# Editing a nanobody against a gluconate 2-dehydrogenase subunit 3 family protein

The target was a gluconate 2-dehydrogenase subunit 3 family protein from a Deltaproteobacteria bacterium. Its site combined helices bearing hydrophobic and charged side chains with a proline-rich loop.

Target sequence: MFSEREKEILWGIMAPAMPGHPAQRAQFERALGEMAALLATADRSISLAVRLLLHLFDQSARLANWRMRPFARLSPKRQERYVVSWSRSRFYAKRMAIRSLMMLFMVHFYADPEVKSSLGFLERQSIPPWPEALR

Starting nanobody: QVQLVESGGALVQPGGSLRLSCAASGFTLFFAEPRWYRQAPGKEREWVAGMEPVMGITSYEDSVKGRFTISRDDARNTVYLQMNSLKPEDTAVYYCNVRYRGDYWGQGTQVTVSS

Predicted complex (target, then binder):
């Protein structure tokens, strides 16, 4: 199971990629439970590596701000910038680490029936609200 | 201030190729779900292609599958639609849509496939 700190690290990473909705946290918690269950059946080294990567990512953010705050304590805007900085890093390891974490979570998030119905095939094929200025 | 600006629409002969661009400003595409729609004359707007946030898994409407490719360049904050083997029935105004805490639309770019 993920600790409360680990959950908050993942929330900060994934929140911008999830739809803004009052129940978004509940959907996140459900997906995280599925991810934890999958890791429990995997090699222990994989589970430990994921958890260590979360803490490494969190603590490394201290070097990117003058107050030396970990990632979980950054504002949502600064969290977003930090995630993007890893995804665009010149270092392959950073790019793969952040993308792998996000992919592992998103597989479970999109498998949630409530999420799938709102963000799935039917939602993508529908016509979103059209701004009146573009009519 | 979020803006989407499409470009790249042109008149092209059947069998030709064209690349549409959708430049985004005011937010990062990394977390967003970009999509392309089109509206042919006298028809309803229809979905063409989309890309999932982060993972970048692409999906396509059946009639364009294998001919069109959606992609993005996070460094330029731009979404592309590469259109190959164009047919007269692909003639339409192509619209960029990006979902990020809401839906944003571009103004559209005209693609005409005519001999």
């Amino acid at each position: 199971m993920f600790s409360e700190r680990e959950k908050e690290i993942l929330w900060g990473i994934m929140a911008p990629a999830m739809p803004g909705h009052p129940a978004q946290r509940a959907q996140f918690e459900r997906a995280l439970g599925e991810m934890a269950a999958l890791l429990a059946t995997a090699d222990r080294s994989i589970s430990l590596a994921v958890r260590l990567l979360l803490h490494l990512f969190d603590q490394s953010a201290r070097l990117a701000n003058w107050r030396m705050r970990p990632f979980a304590r950054l504002s949502p805007k600064r969290q977003e910038r930090y995630v993007v900085s890893w995804s665009r890093s010149r270092f392959y390891a950073k790019r793969m680490a952040i993308r792998s974490l996000m992919m592992l979570f998103m597989v479970h998030f999109y498998a949630d029936p409530e999420v799938k119905s709102s963000l799935g095939f039917l939602e993508r094929q529908s016509i979103p609200p059209w701004p009146e200025a573009l009519r | 201030q979020v803006q989407l600006v499409e470009s790249g629409g042109a008149l092209v002969q059947p069998g030709g190729s064209l690349r549409l661009s959708c430049a985004a400003s005011g937010f990062t595409l990394f977390f967003a779900e970009p999509r392309w729609y089109r509206q042919a004359p006298g028809k309803e707007r229809e979905w063409v292609a989309g890309m999932e946030p982060v993972m970048g898994i692409t999906s396509y409407e059946d009639s364009v599958k294998g001919r069109f490719t959606i992609s993005r360049d996070d460094a330029r904050n731009t979404v592309y639609l590469q259109m190959n083997s164009l047919k007269p029935e692909d003639t339409a105004v192509y619209y960029c849509n990006v979902r990020y805490r809401g839906d944003y639309w571009g103004q559209g770019t005209q693609v005409t496939v005519s001999s």

Every structure and outcome here was predicted, and none came from a measurement. Numbering is sequential along each chain, without an antibody scheme. Each variant was made from, and compared with, the working design, meaning the best nanobody so far.

## 1. Met51Leu + Ser59Tyr

In CDR2, Met51 and Ser59 each only grazed target Arg124. Replacing both was predicted to boost binding, and this became the working design. Leu51 made no lasting contact, whereas Tyr59 lay against target Phe121 and Arg124, and binder Trp47 and Glu52 gained hydrogen bonds to the target. The aromatic ring plausibly helped, though neither edit was tested alone.

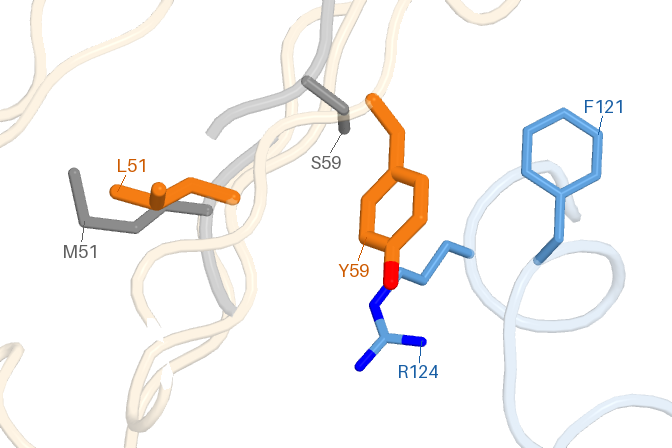
Met51Leu + Ser59Tyr near target Phe121 and Arg124, with old side chains gray, new ones orange and target residues blue. Only one of the repeated predictions is pictured each time, with dashes for its possible hydrogen bonds; a bond that most other predictions lack is treated as absent in the text.

## 2. Met55Leu + Tyr59Glu

CDR2's Met55 rested on a helical patch of target Met103, Met106, Val107 and Tyr110, while Tyr59 met target Phe121 and Arg124. The variant was predicted to bind more tightly, and both edits were kept. Leu55 covered the same patch, Glu59 stayed on Phe121, and binder Arg35 gained a hydrogen bond to the Arg124 backbone. Less flexible than methionine, leucine may have settled more easily, but its share was not isolated.

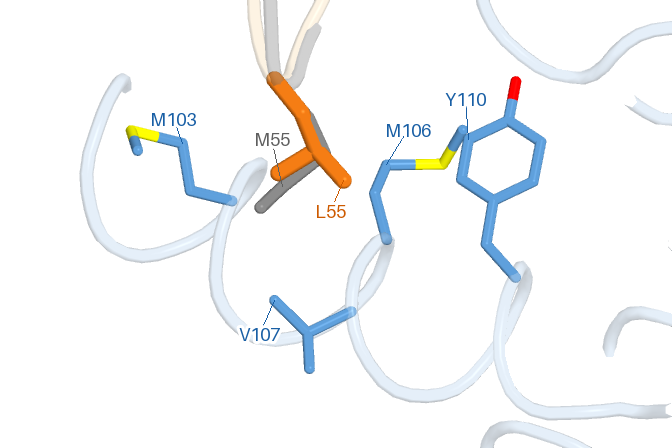
Met55Leu beside target Met103, Met106, Val107 and Tyr110.

## 3. Glu52Phe

Glu52 in CDR2 hydrogen-bonded to target Tyr110 and leaned on target Arg124. Phenylalanine was predicted to diminish binding and was dropped. It touched Tyr110 but lost the hydrogen bond and the Arg124 contact, suggesting that bulk could not replace the carboxylate's polar interactions.

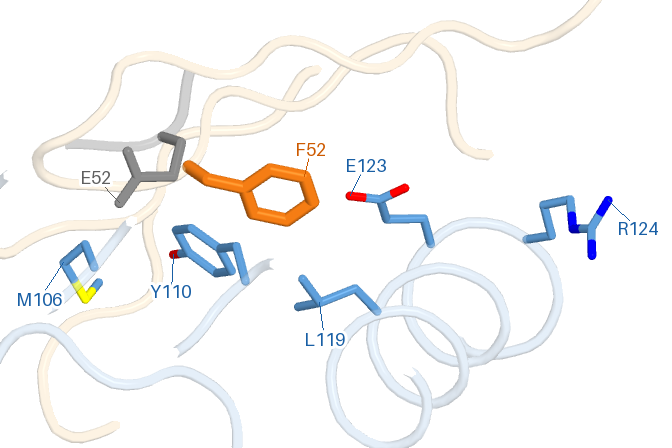
Glu52Phe among target residues including Tyr110 and Arg124.

## 4. Leu55Asp + Asn97Phe

Leu55 occupied the hydrophobic patch around target Met106, and CDR3's Asn97 brushed target Pro128. This variant was predicted to bind far more weakly, so the working design stood. It could not be placed reliably on the target. Burying a charge in that patch was a likely cost, although Phe97 may also have interfered.

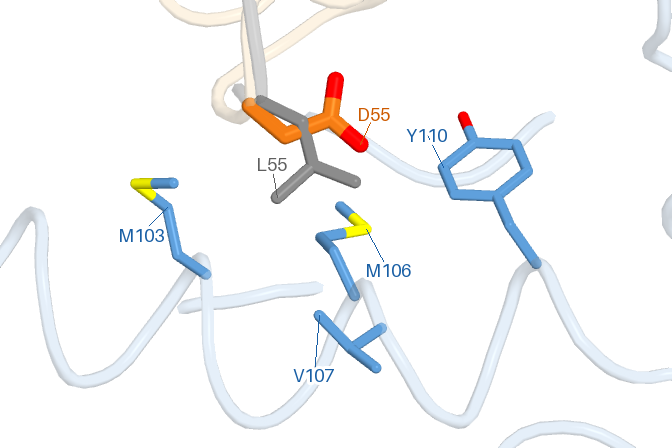
Leu55Asp with target Met103, Met106, Val107 and Tyr110.

## 5. Leu55Val + Glu59Asp

These edits shortened Leu55, on the same patch, and Glu59, on target Phe121. Together they were predicted to diminish binding sharply, and neither was kept. Val55 reached only target Met106, and Asp59 had no stable partner. Reach therefore seemed to matter even when hydrophobicity and charge were preserved.

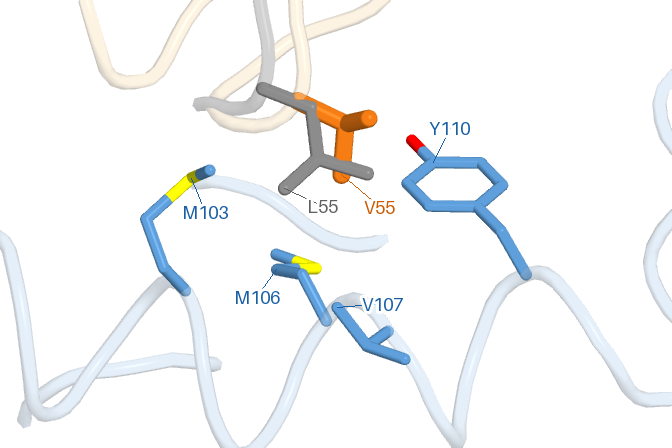
Leu55Val with target Met103, Met106, Val107 and Tyr110.

## 6. Phe31Leu

In CDR1, Phe31 sat among target Pro16, Ala17, Glu80, Val83 and Met102. With leucine there, the nanobody was predicted to bind much more weakly, so phenylalanine stayed. Leu31 retained only Met102, and neighboring binder Phe30 lost contacts too. The broad ring probably bridged target segments that leucine could not span.

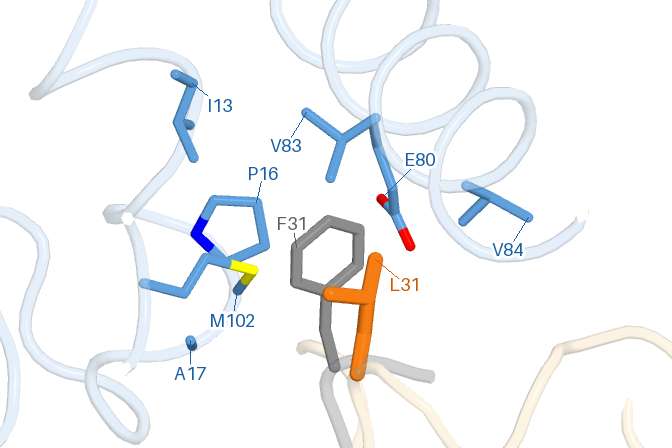
Phe31Leu amid target Pro16, Ala17, Glu80, Val83 and Met102.

## 7. Phe30Gly

Phe30 lay against target Val83, Val84, Ser87 and Met102. Removing its side chain was predicted to diminish binding greatly, and the edit was discarded. No dependable model of the complex emerged. Glycine presumably sacrificed hydrophobic packing and may have loosened CDR1.

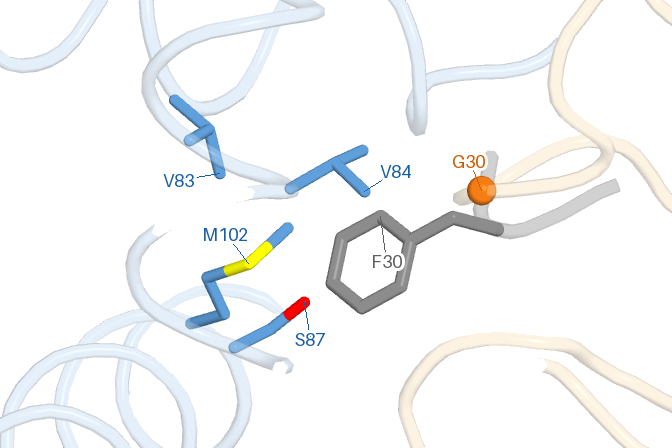
Phe30Gly near target Val83, Val84, Ser87 and Met102.

## 8. Thr28Tyr

CDR1's Thr28 made only glancing contact with target Val84 and Arg88. The tyrosine variant was predicted to bind more tightly and became the working design. Tyr28 stretched across target Glu80, Arg81 and Val84. Covering more of this helix apparently outweighed the contacts lost by binder Phe30 and Leu55.

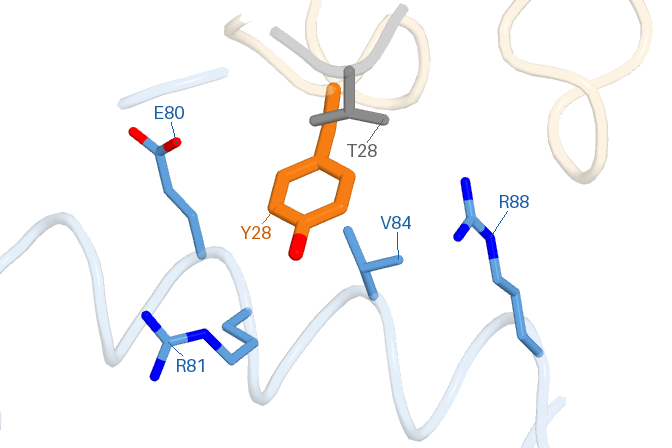
Thr28Tyr beside target Glu80, Arg81, Val84 and Arg88.

## 9. Leu51Met + Glu52Gln

Leu51 had no persistent partner, while Glu52 engaged target Tyr110 and Arg124. The pair of edits was predicted to diminish binding substantially and was set aside. Met51 also lacked a partner, and Gln52 touched Tyr110 without the hydrogen bond or the Arg124 contact. Losing negative charge near that arginine was the likelier cause, though not one tested separately.

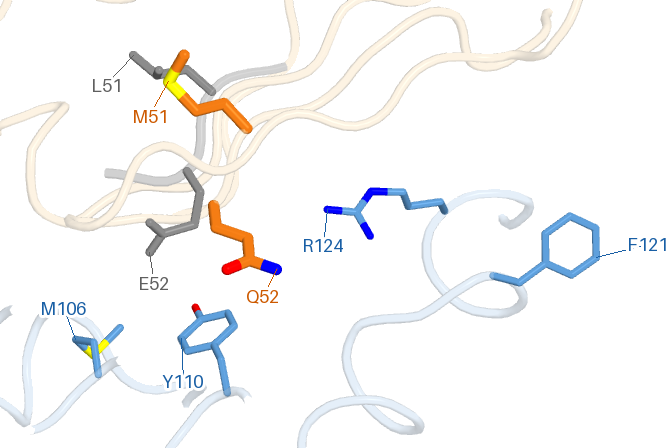
Leu51Met + Glu52Gln with target Met106, Tyr110, Phe121 and Arg124.

## 10. Phe30Tyr + Glu52Gln

Phe30 now contacted target Val84, Ser87, Arg99 and Met102, and Glu52 held its hydrogen bond to target Tyr110. Predicted to bind far more weakly, this variant was not kept. Tyr30 retained only Ser87 and Met102, and Gln52 again lacked the hydrogen bond. The added hydroxyl may have fitted poorly, but Gln52 could also explain the decline.

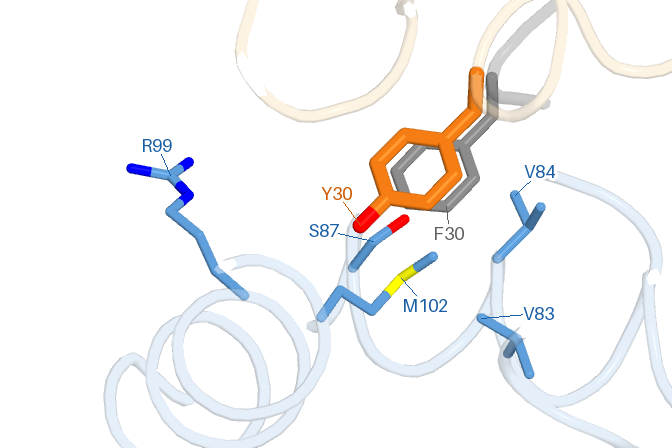
Phe30Tyr near target Val84, Ser87, Arg99 and Met102.

## 11. Pro53Tyr + Glu59Trp

CDR2's Pro53 made no regular contact, while Glu59 touched target Phe121 and by now formed a salt bridge with target Arg124. The edits were predicted to diminish binding markedly and were dropped. Tyr53 reached target Ala17, and Trp59 kept Phe121 without the salt bridge. Binder Arg99 also lost its pairing with target Glu123. Lost charge interactions, or a loop reshaped without proline, could have been responsible.

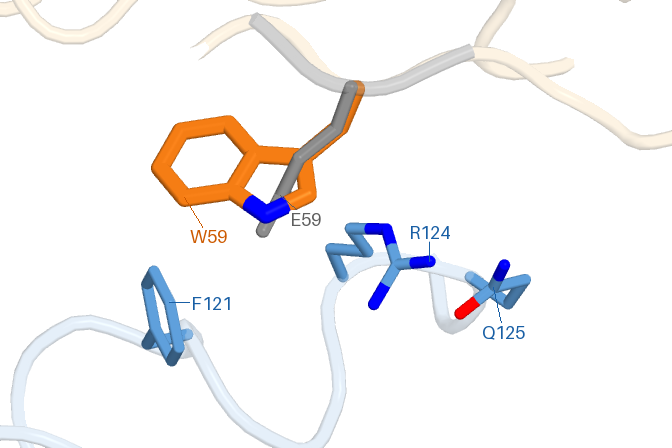
Glu59Trp beside target Phe121, Arg124 and Gln125.

## 12. Phe30Asp + Phe31Ile

Both phenylalanines covered target Val84 and Met102, among other residues. Their replacement gave a variant predicted to bind much more weakly, and both rings stayed. Asp30 formed a hydrogen bond with target Ser87 and a salt bridge with target Arg88, while Ile31 kept only target Pro16 and Glu80. The new polar bonds apparently could not repay the lost packing.

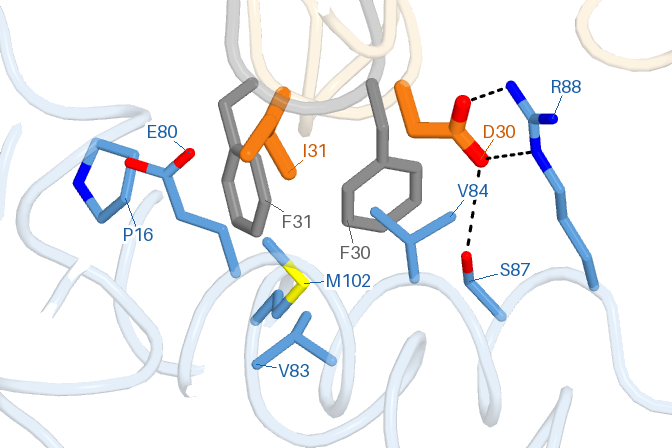
Phe30Asp + Phe31Ile with target Pro16, Glu80, Val84, Ser87 and Arg88.

## 13. Tyr28Thr + Glu59Ser

Tyr28 spanned target Glu80, Arg81 and Val84, and Glu59 engaged target Phe121 and Arg124. Restoring the starting residues was predicted to diminish binding, leaving the working design unchanged. Thr28 hydrogen-bonded to target Arg88, and Ser59 scarcely reached the target. Both the missing ring and the missing salt bridge may have contributed.

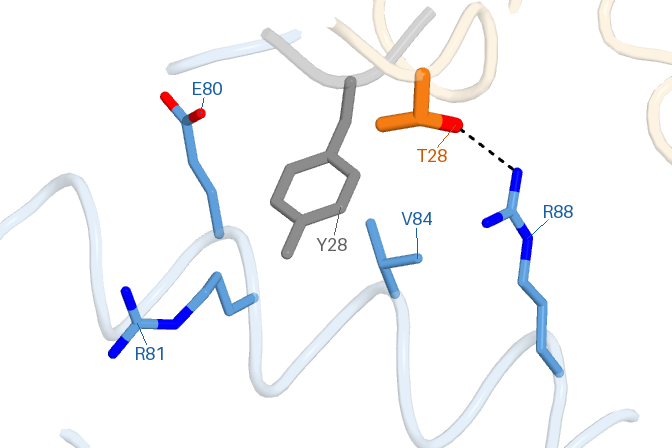
Tyr28Thr beside target Glu80, Arg81, Val84 and Arg88.

## 14. Tyr28Asn + Phe30Leu

Tyr28 and Phe30 both lay along the helix carrying target Val84. This variant was predicted to bind more weakly and was discarded. Asn28 touched only Val84, whereas Leu30 preserved most of the phenylalanine's contacts, losing target Arg99. Reduced surface coverage was the probable cost.

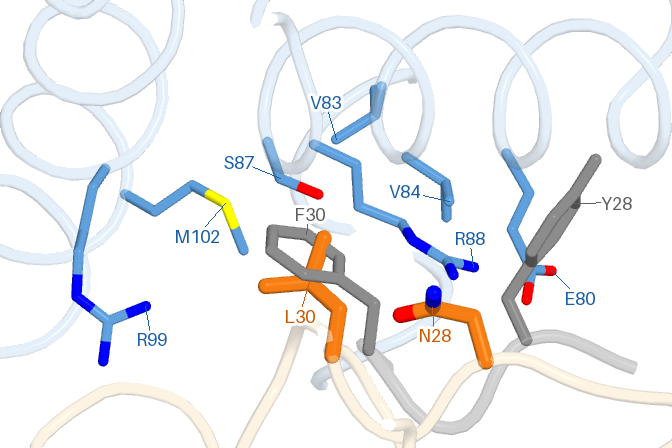
Tyr28Asn + Phe30Leu near target Glu80, Val84, Ser87, Arg99 and Met102.

## 15. Phe31Leu

With binder Tyr28 now present, Phe31 contacted target Pro16, Ala17, Glu80, Val83, Val84 and Met102. Leucine was again predicted to diminish binding severely and was rejected. Its placement was too uncertain to interpret, but the result supported a need for the larger ring.

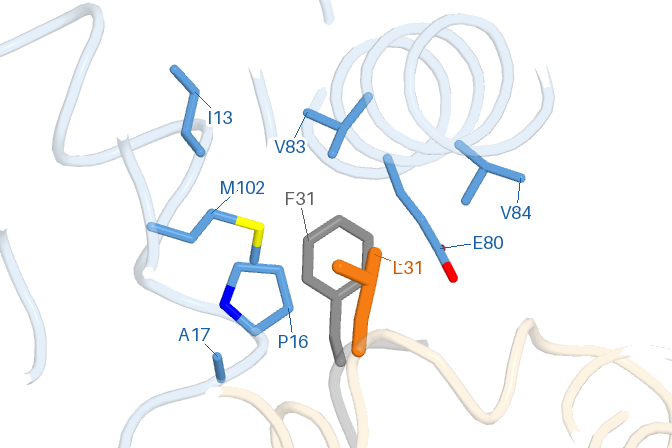
Phe31Leu amid target Pro16, Ala17, Glu80, Val83, Val84 and Met102.

## The resulting design and what the target wants

Variant 8 was the overall best, carrying Thr28Tyr + Met51Leu + Met55Leu + Ser59Glu. It was predicted to bind far more tightly than the starting nanobody, with moderate confidence in the modelled interface.

Final nanobody: QVQLVESGGALVQPGGSLRLSCAASGFYLFFAEPRWYRQAPGKEREWVAGLEPVLGITEYEDSVKGRFTISRDDARNTVYLQMNSLKPEDTAVYYCNVRYRGDYWGQGTQVTVSS

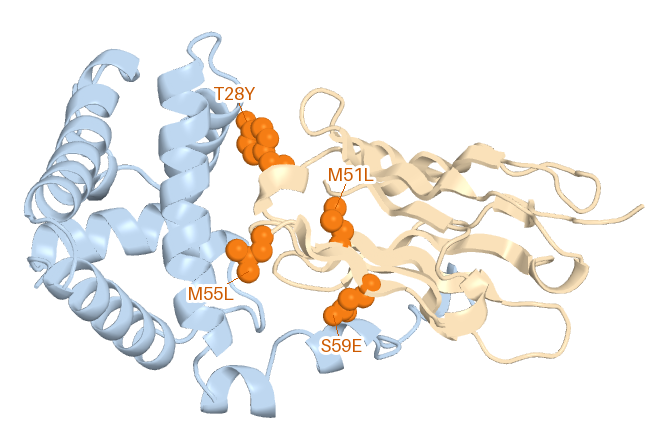
The final complex, with the target pale blue, the binder pale orange and side chains differing from the start as orange spheres.

The predictions favored aromatic CDR1 side chains, namely Tyr28, Phe30 and Phe31, over the surface around target Val84. In CDR2 they favored leucine at 55 for the target's methionine-rich patch, and glutamates at 52 and 59 near target Arg124, with Glu52 also hydrogen-bonding to target Tyr110. Binder framework residues Tyr37, Arg45, Tyr95 and Trp105 held the proline-rich loop in the model, but were never varied.

Single edits argued against leucine at binder position 31, glycine at 30 and phenylalanine at 52. Less directly, paired edits argued against a shorter or charged residue at 55, glutamine at 52, shortening Glu59, or trading CDR1 rings for polar bonds. Even conservative swaps often fared poorly in the predictions when they gave up reach or charge.